How a Small Three-Helix Binder Meets a DUF86 Protein

The target is a DUF86 domain-containing protein from Methanospirillum, possibly one domain of a longer chain: MRSWILYLHDINEAISLISEFIDDLTLEEFSHDKKTMSAVRDQIMIIGEAVNHLPNEILSEYPGIPWRDIVGMRNVLVHSYFRTDPELLFLVATERLVSLSPIIISMISKYSP

The starting design is a minibinder of 67 residues: SNGDSVSTQYLKRKFKDAPDLKEPGEELLDLMDILSEEEKDEFFDEMDEVRTVDEFRELVRKFRARQ

Backbone model:
Amino acid sequence: MRSWILYLHDINEAISLISEFIDDLTLEEFSHDKKTMSAVRDQIMIIGEAVNHLPNEILSEYPGIPWRDIVGMRNVLVHSYFRTDPELLFLVATERLVSLSPIIISMISKYSP
Amino acid sequence: SNGDSVSTQYLKRKFKDAPDLKEPGEELLDLMDILSEEEKDEFFDEMDEVRTVDEFRELVRKFRARQ
């Protein structure tokens, strides 16, 4: 197994956990659930770190994926003192990351032995 | 979908009345590419005192100058 493929699994697992954590929560419910918000932020950190470990050659094969924005969202959401902006966190979790899942699964299938 | 990066959306929430934050959003992304984790924490701590786009750009210049 190529070592960087493990990071694809990390991304896939993190997205799945975010979906489980948010489940059917509305933005209002999410914004009052500090435990869930913290858990989602931790998974976003894992995703951004995992993307940083993917080879540039592999990233270039998927130019439709906004890899730089994915790393940027980690930087903003993890280091931002504005943890009280739950709408941005919810948007990333429910819209940006969910669309990534099928592509990550396809990459795992393609590059796994 | 909306086309704005997360960095641009972060700035839109901070500077609600400011026009056209796409270029400042790119400046934020570019800065994050060169800061250490500790410098990122320091940058965002100092962002608490930033109230305008001009102050944001001045803060970006400050951190870039430390390189």
């Amino acid at each position: 197994m190529r070592s960087w493929i493990l990071y694809l699994h990390d991304i896939n697992e993190a997205i799945s956990l975010i979906s489980e954590f948010i489940d059917d929560l509305t933005l209002e419910e999410f914004s009052h659930d500090k435990k869930t918000m913290s858990a989602v932020r931790d998974q976003i950190m894992i995703i951004g770190e995992a993307v940083n470990h993917l080879p540039n050659e592999i990233l270039s094969e998927y130019p439709g994926i906004p890899w730089r924005d994915i790393v940027g969202m980690r930087n903003v959401l993890v280091h931002s003192y504005f943890r009280t902006d739950p709408e941005l966190l919810f948007l990333v979790a429910t819209e940006r990351l969910v669309s990534l899942s099928p592509i990550i699964i396809s990459m795992i299938s393609k590059y796994s032995p | 979908s909306n086309g704005d990066s997360v960095s641009t959306q972060y700035l839109k929430r901070k500077f609600k009345d400011a026009p056209d934050l796409k270029e400042p959003g790119e400046e934020l992304l570019d800065l994050m590419d060169i800061l250490s984790e500790e410098e990122k924490d320091e940058f965002f701590d100092e962002m608490d005192e930033v109230r305008t786009v001009d102050e944001f750009r001045e803060l970006v210049r400050k951190f870039r100058a430390r390189q």

Every structure and outcome below is a computer prediction; nothing here has been measured in the laboratory.

The site on the target is mostly helical. It offers three arginines (Arg68, Arg74, Arg96), several acids (Glu49, Asp69, Asp85, Glu87), a nonpolar group (Met73, Val76, Leu88, Leu91, Val92), and the polar Asn75, His79 and Ser80. The binder meets it with three helices and the loop before the first. Helix 1 brings Val6, Tyr10 and Arg13; helix 2 brings Glu26, Asp30, Met32 and Asp33; helix 3 brings Glu37, Lys40, Asp41 and Phe44.

Each mutant below is built on the incumbent, the best design so far, and replaces it only if predicted to be better. Try answering each question before reading on.

1. Where does the D4T, E26A, E37L mutant land relative to the incumbent? In the incumbent, the backbone of loop residue Asp4 hydrogen-bonds target Arg96. Glu26 forms a salt bridge with target Arg68. Glu37 does the same with Arg74 and also hydrogen-bonds His79, though it sits near the like-charged Glu49. The mutant is predicted to land far below, so the incumbent stays. The model finds no trustworthy placement for it, so new contacts cannot be read. Losing two acids that face arginines is a likely cost, but the three mutations cannot be separated.

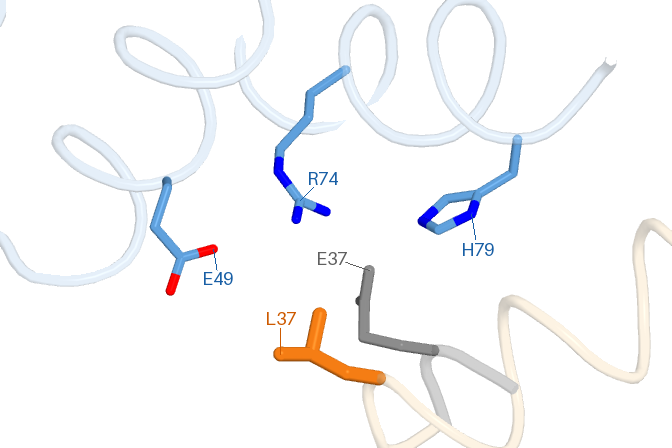
Close-up of E37L, with the old side chain in gray, the new one in orange, and target residues Glu49, Arg74 and His79 in blue. In every panel, a dashed line is a polar contact in that particular model; the text goes by what most predictions agree on, which may be fewer bonds.

2. Would the D33W, F44Y mutant be preferred over the incumbent for engaging the target? Asp33 on helix 2 forms a salt bridge with target Arg68, and Phe44 on helix 3 rests against Val76, His79 and Ser80. No; the incumbent is predicted to bind better, and it stays. Trp33 now lies along Arg68 and Val71, while Tyr44 keeps His79 and Ser80 but leaves Val76. Tryptophan carries no charge to pair with the arginine, which may explain part of the loss.

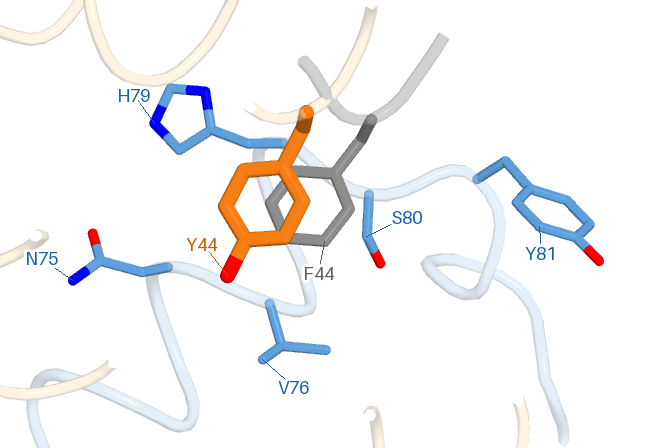
Close-up of F44Y beside target residues Val76, His79 and Ser80.

3. Would the S7T, M32L mutant outcompete the incumbent for the target? Ser7 on helix 1 only grazes target Val76, and Met32 on helix 2 rests against Asn75. Plausibly it would: the mutant is predicted to bind better, and both mutations carry forward. Thr7 lightly meets Asp69 as well as Val76, Leu32 touches Asn75 more lightly than methionine did, and the unchanged Arg13 now reaches Phe82. These shifts are small and mixed, and they do not clearly explain the gain.

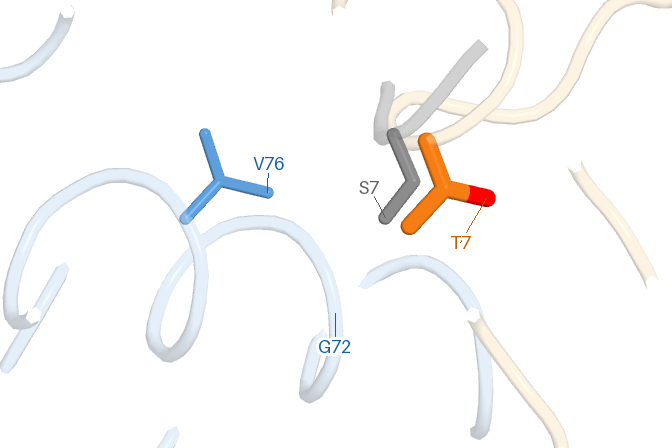
Close-up of S7T with target residues Gly72 and Val76.

4. Where does the Q9L, K40M mutant land relative to the incumbent? Gln9 on helix 1 lies against target Leu91. Lys40 on helix 3 hydrogen-bonds Asn75 and rests on Asn75 and His79, but sits close to the like-charged Arg74. The mutant is predicted to land above, and becomes the new incumbent with both mutations. Leu9 has light contact with Leu88, Leu91 and Arg96, and Met40 keeps Asn75 and His79. Removing a positive charge from beside Arg74 plausibly helps, though the two mutations are not tested apart.

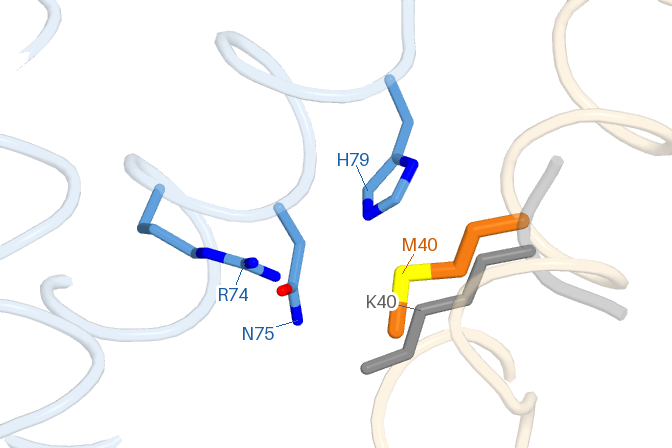
Close-up of K40M with target residues Arg74, Asn75 and His79.

5. Would the V6W, M40D, F44Y mutant be preferred over the incumbent? The backbone of Val6 hydrogen-bonds target Asp69, and its side chain lies among Asp69, Gly72 and Met73. Met40 covers Asn75 and His79, and Phe44 covers Val76, His79 and Ser80. No; the incumbent is predicted to bind far better, and it stays. The mutant gets no reliable placement, so its contacts are unknown. Tryptophan is much larger than valine and may not fit at position 6, but the result belongs to all three mutations together.

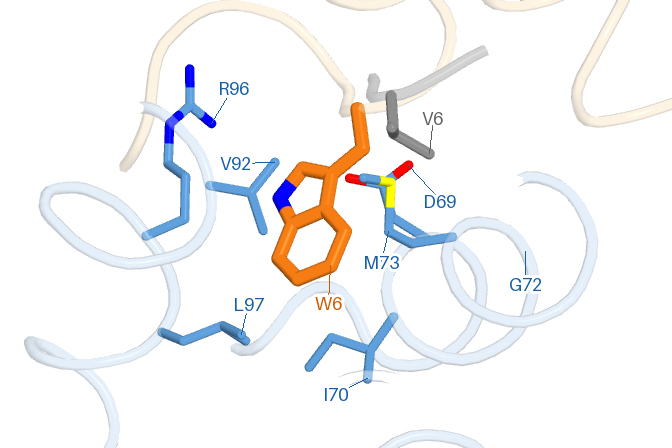
Close-up of V6W with target residues Asp69, Gly72, Met73 and Val92.

6. Would the E37H, F44Y mutant outcompete the incumbent? Glu37 holds target Arg74 by a salt bridge and His79 by a hydrogen bond, and Phe44 covers Val76, His79 and Ser80. Plausibly it would lose, by a large predicted margin, so the incumbent stays. His37 keeps only a hydrogen bond to Arg74. Tyr44 hydrogen-bonds the backbone of Asn75 and lies against His79 and Phe82. Elsewhere Val6 gains Leu88, and Glu26 gains a salt bridge with Arg68. Histidine lacks glutamate's negative charge, a likely handicap opposite Arg74.

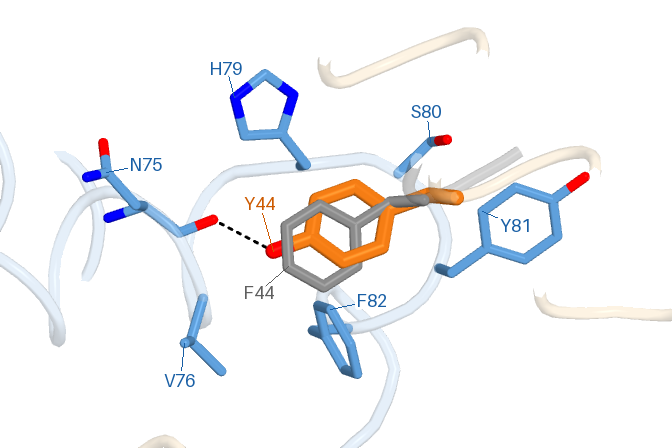
Close-up of F44Y with target residues Asn75, Val76, His79 and Phe82.

7. Where does the Y10L, L29T mutant land relative to the incumbent? Tyr10 on helix 1 lies against target Val76 and Phe82, and Leu29 on helix 2 lies against Arg68. The two are predicted to be on par, so the incumbent is kept. Leu10 and Thr29 hold the same neighbors as before. Around them, Val6 trades Asp69 for Leu88, Leu32 gains Asn75, and Phe44 loses Val76. Leucine is nonpolar enough to suit Val76 and Phe82, which fits the even result.

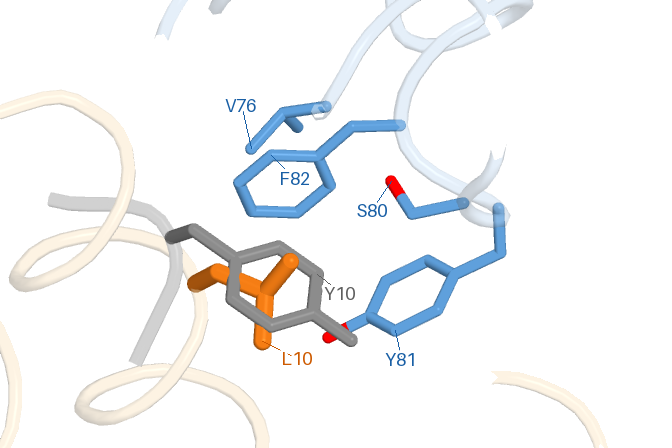
Close-up of Y10L with target residues Val76 and Phe82.

8. Would the L29I, L32V mutant be preferred over the incumbent? Leu29 lies against target Arg68, and Leu32 lightly touches Asn75 and Val76. No; the incumbent is predicted to bind better, and it stays. Ile29 still meets Arg68, and Val32 rests on Asn75. Ser5, Val6 and Thr7 gain contacts with Asp69, Val92 and Gly72 respectively, but Tyr10 loses Phe82 and Asp33 loses its salt bridge with Arg68. That lost charge pair is one plausible cost, although Asp33 itself is unchanged.

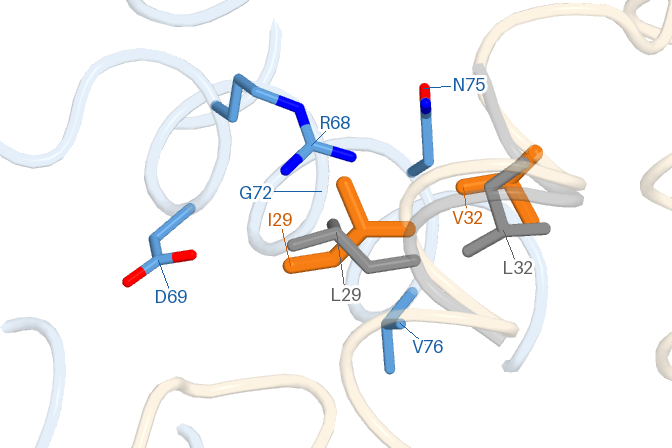
Close-up of L29I and L32V with target residues Arg68, Gly72, Asn75 and Val76.

9. Would the L29F, E37L, F44I mutant outcompete the incumbent? Leu29 lies against target Arg68, Glu37 pairs with Arg74 and hydrogen-bonds His79, and Phe44 covers Val76, His79 and Ser80. Plausibly it would lose, and the predicted gap is large; the incumbent stays. With no dependable placement, the new contacts remain unknown. Leu37 cannot offer Arg74 a negative charge, which probably hurts, but the shares of the other two mutations are hidden.

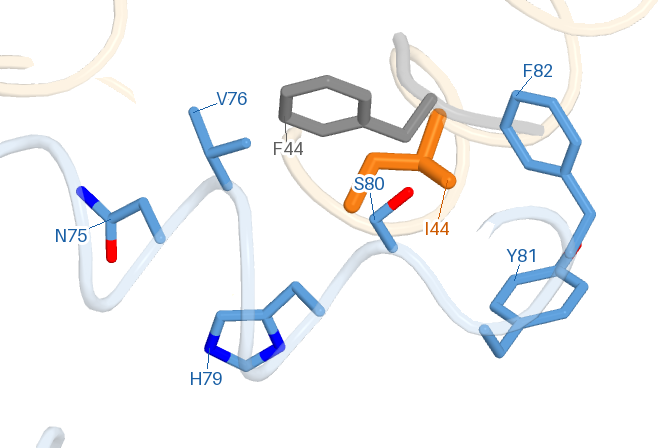
Close-up of F44I with target residues Val76, His79 and Ser80.

10. Where does the Y10Q, E37Q mutant land relative to the incumbent? Tyr10 lies against target Val76 and Phe82, while Glu37 has its salt bridge with Arg74 and its hydrogen bond to His79. The mutant is predicted to land far below, and the incumbent stays. Gln10 keeps Val76 but not Phe82. Gln37 keeps the hydrogen bond to His79 but not the salt bridge, and Phe44 loses Val76 and Ser80. Glutamine is close to glutamate in size but neutral, so the missing charge is a reasonable suspect.

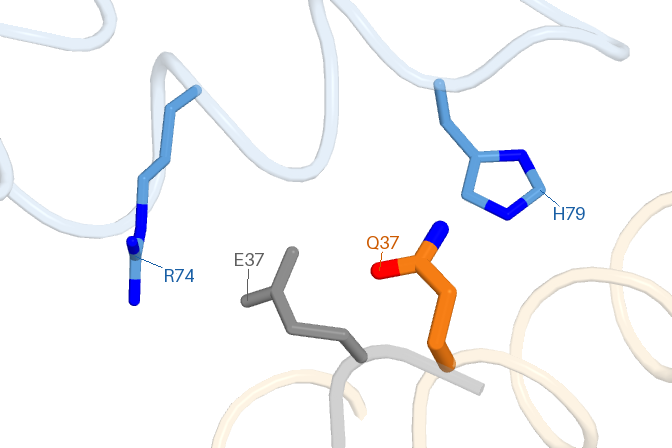
Close-up of E37Q with target residues Arg74 and His79.

11. Would the E26D, F44Y mutant be preferred over the incumbent? In this incumbent Glu26 only brushes target Arg68, and Phe44 covers Val76, His79 and Ser80. No; the incumbent is predicted to bind far better, and it stays. Asp26 has no lasting contact with the target, and Tyr44 keeps His79 and Ser80 but not Val76. The backbone of Asn2 gains a hydrogen bond to Arg96. Tyrosine's polar hydroxyl may suit the nonpolar Val76 less well, yet these losses look small for so large a drop.

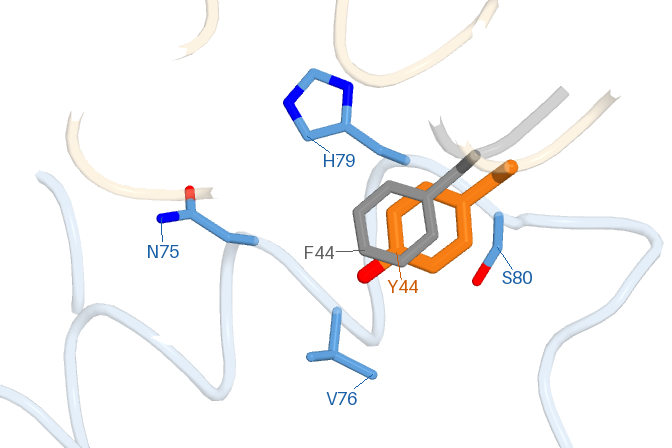
Close-up of F44Y with target residues Asn75, Val76, His79 and Ser80.

12. Would the L29S, L35M, D45A mutant outcompete the incumbent? Leu29 lies against target Arg68, while Leu35, in the loop before helix 3, and Asp45, on helix 3, have no lasting contact with the target. Plausibly it would: it is predicted to bind better, and all three mutations carry forward. Ser29 only skims Arg68, and Met35 and Ala45 still touch nothing. Glu26 now forms a salt bridge with Arg68 and Leu32 rests on Asn75, while Tyr10 loses Phe82. The smaller serine may leave Arg68 freer to pair with Glu26, but no mutant isolates this.

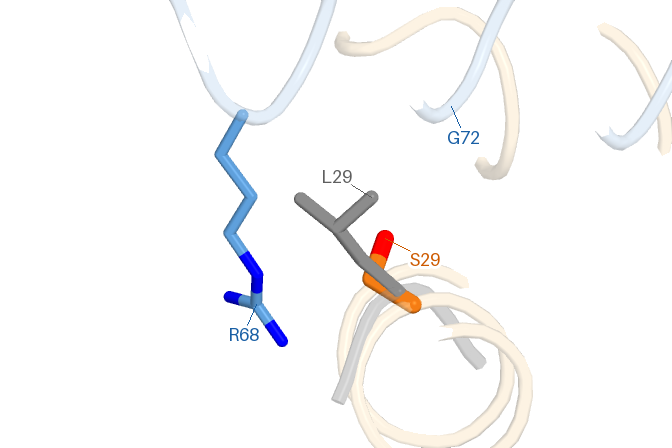
Close-up of L29S with target residues Arg68 and Gly72.

13. Where does the L9A, L32M mutant land relative to the incumbent? Leu9 lies against target Leu88, and Leu32 against Asn75. The mutant is predicted to land below, so the incumbent stays. Ala9 makes only slight contact with Leu88 and Leu91. Met32 spreads over Gly72, Asn75 and Val76, Val6 gains Gly72, Tyr10 and Arg13 gain Phe82, and Glu37 is no longer close to Glu49. Despite those gains the mutant loses, perhaps because alanine is too small to cover the leucines.

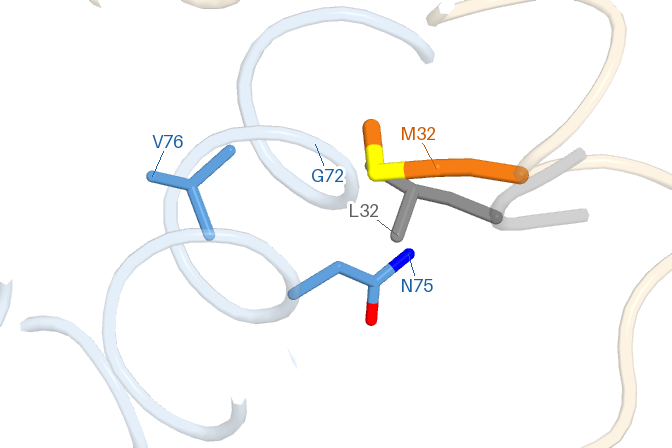
Close-up of L32M with target residues Gly72, Asn75 and Val76.

14. Would the R13E, D33L mutant be preferred over the incumbent? Arg13 on helix 1 forms salt bridges with target Asp85 and Glu87, and Asp33 forms one with Arg68. No; the incumbent is predicted to bind better, and it stays. Glu13 now sits near the like-charged Asp85, and Leu33 merely lies against Arg68. Val6 trades Asp69 for Leu88, and the backbone of Glu26 hydrogen-bonds Arg68. One mutation reverses a charge and the other removes one, and both plausibly weaken the match.

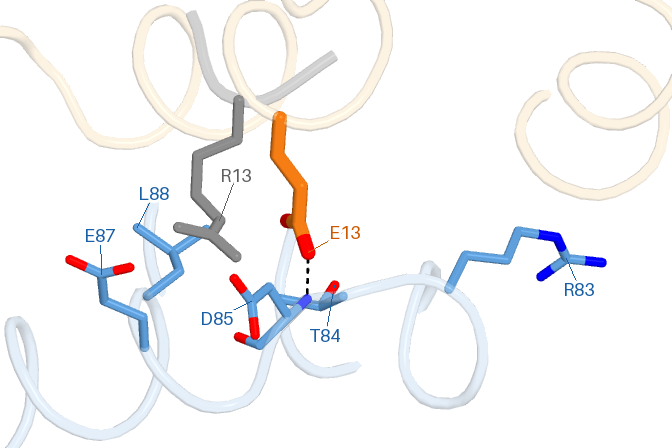
Close-up of R13E with target residues Asp85, Glu87 and Leu88.

15. Would the V6Y, F44Q mutant outcompete the incumbent? The backbone of Val6 hydrogen-bonds target Asp69, and its side chain sits among Asp69, Met73, Val76 and Val92. Phe44 covers Val76, His79 and Ser80. Plausibly it would lose, by a wide predicted margin, and the incumbent stays. The model gives no placement worth trusting, so the new contacts are unknown. Both mutations put polar groups where nonpolar side chains had met nonpolar neighbors, a likely but unproven cause.

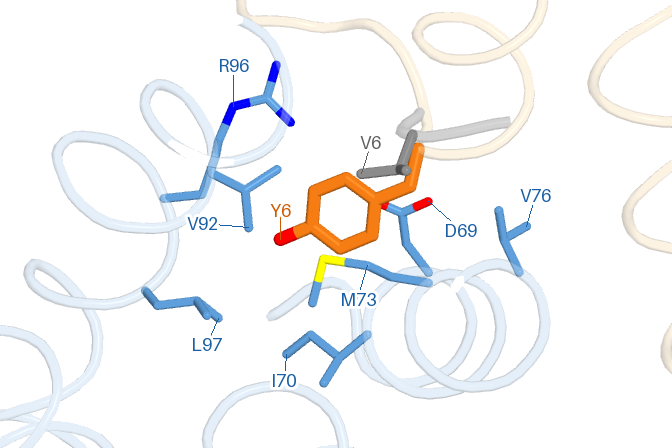
Close-up of V6Y with target residues Asp69, Met73, Val76 and Val92.

16. Where does the R13H, F44T mutant land relative to the incumbent? Arg13 forms salt bridges with target Asp85 and Glu87, and Phe44 covers Val76, His79 and Ser80. The mutant is predicted to land far below, and the incumbent stays. His13 still lies against both acids but without salt bridges, and Thr44 meets only Tyr81. Leu9 shifts from Leu88 to Leu91, the backbone of Ser29 hydrogen-bonds Arg68, and Glu37 moves out of Glu49's reach. Threonine is much smaller than phenylalanine, which fits the lost contacts.

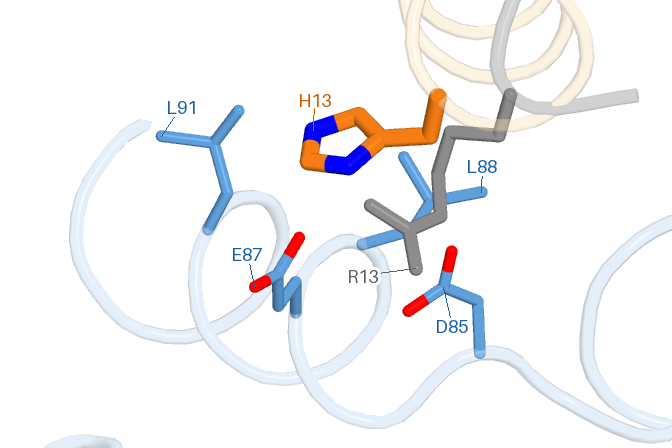
Close-up of R13H with target residues Asp85, Glu87 and Leu88.

17. Would the D4E, S5Y, A45R mutant be preferred over the incumbent? The backbone of Asp4 hydrogen-bonds target Arg96, Ser5 skims Asp69 and Arg96, and Ala45 touches nothing on the target. No; the incumbent is predicted to bind better, and it stays. Glu4 keeps the backbone bond, Tyr5 lies against Asp69, and Arg45 has no lasting contact. Tyr10 and Arg13 gain Phe82, but Leu32 loses Asn75 and Glu26 loses its salt bridge with Arg68. That lost charge pair may outweigh the gains.

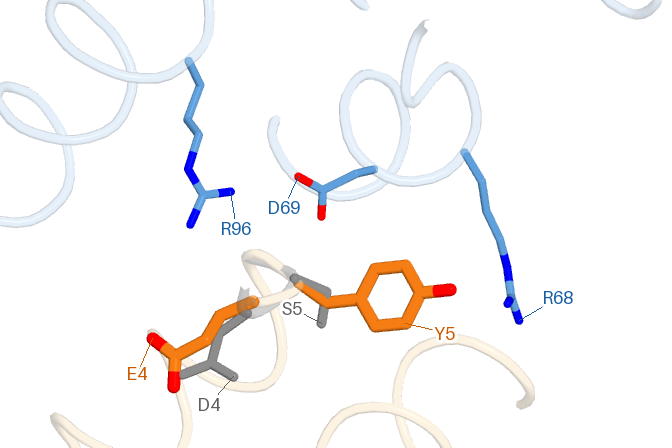
Close-up of D4E and S5Y with target residues Arg68, Asp69 and Arg96.

The overall best is therefore the mutant from question 12, which carries S7T, Q9L, L29S, M32L, L35M, K40M and D45A. It is predicted to bind far better than the starting design, with a confidently modeled interface: SNGDSVTTLYLKRKFKDAPDLKEPGEELSDLLDIMSEEEMDEFFAEMDEVRTVDEFRELVRKFRARQ

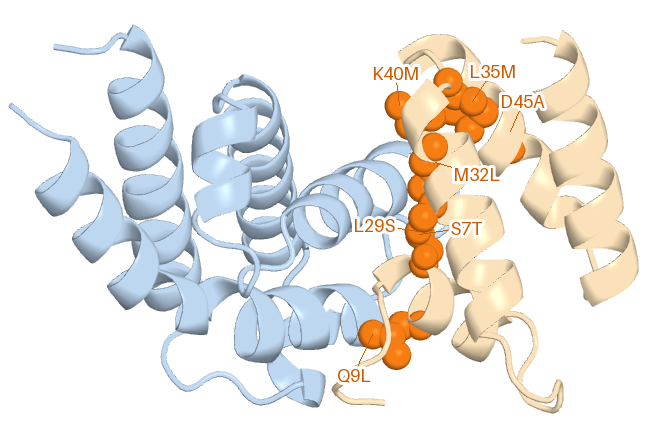
The whole final complex, with the target in pale blue, the binder in pale orange, and the side chains that differ from the start as orange spheres.

What does this target want from a binder? The predictions favor acids facing its arginines: Glu37 for Arg74, and Glu26, Asp30 and Asp33 for Arg68. Every mutant that changes Glu37, Glu26 or Asp33 is predicted to lose, though always alongside other mutations, and Asp30 is never tested. They also favor a positive charge at position 13, opposite Asp85 and Glu87; neither glutamate nor histidine holds up there. Position 44 favors phenylalanine, since mutants with tyrosine, isoleucine, glutamine or threonine all fall short, again in company. Position 6 favors compact, nonpolar valine over tryptophan or tyrosine. Position 9 favors leucine near the target's leucines, position 10 appears to accept tyrosine or leucine better than glutamine, and position 40 favors uncharged methionine beside Arg74. Position 29 seems to do well with a small serine, and position 32 with leucine, but the contacts explain these choices less clearly. Avoid removing the charges that pair with the target, placing like charges together, and putting polar or very bulky side chains in the nonpolar patch around Met73, Val76 and Val92.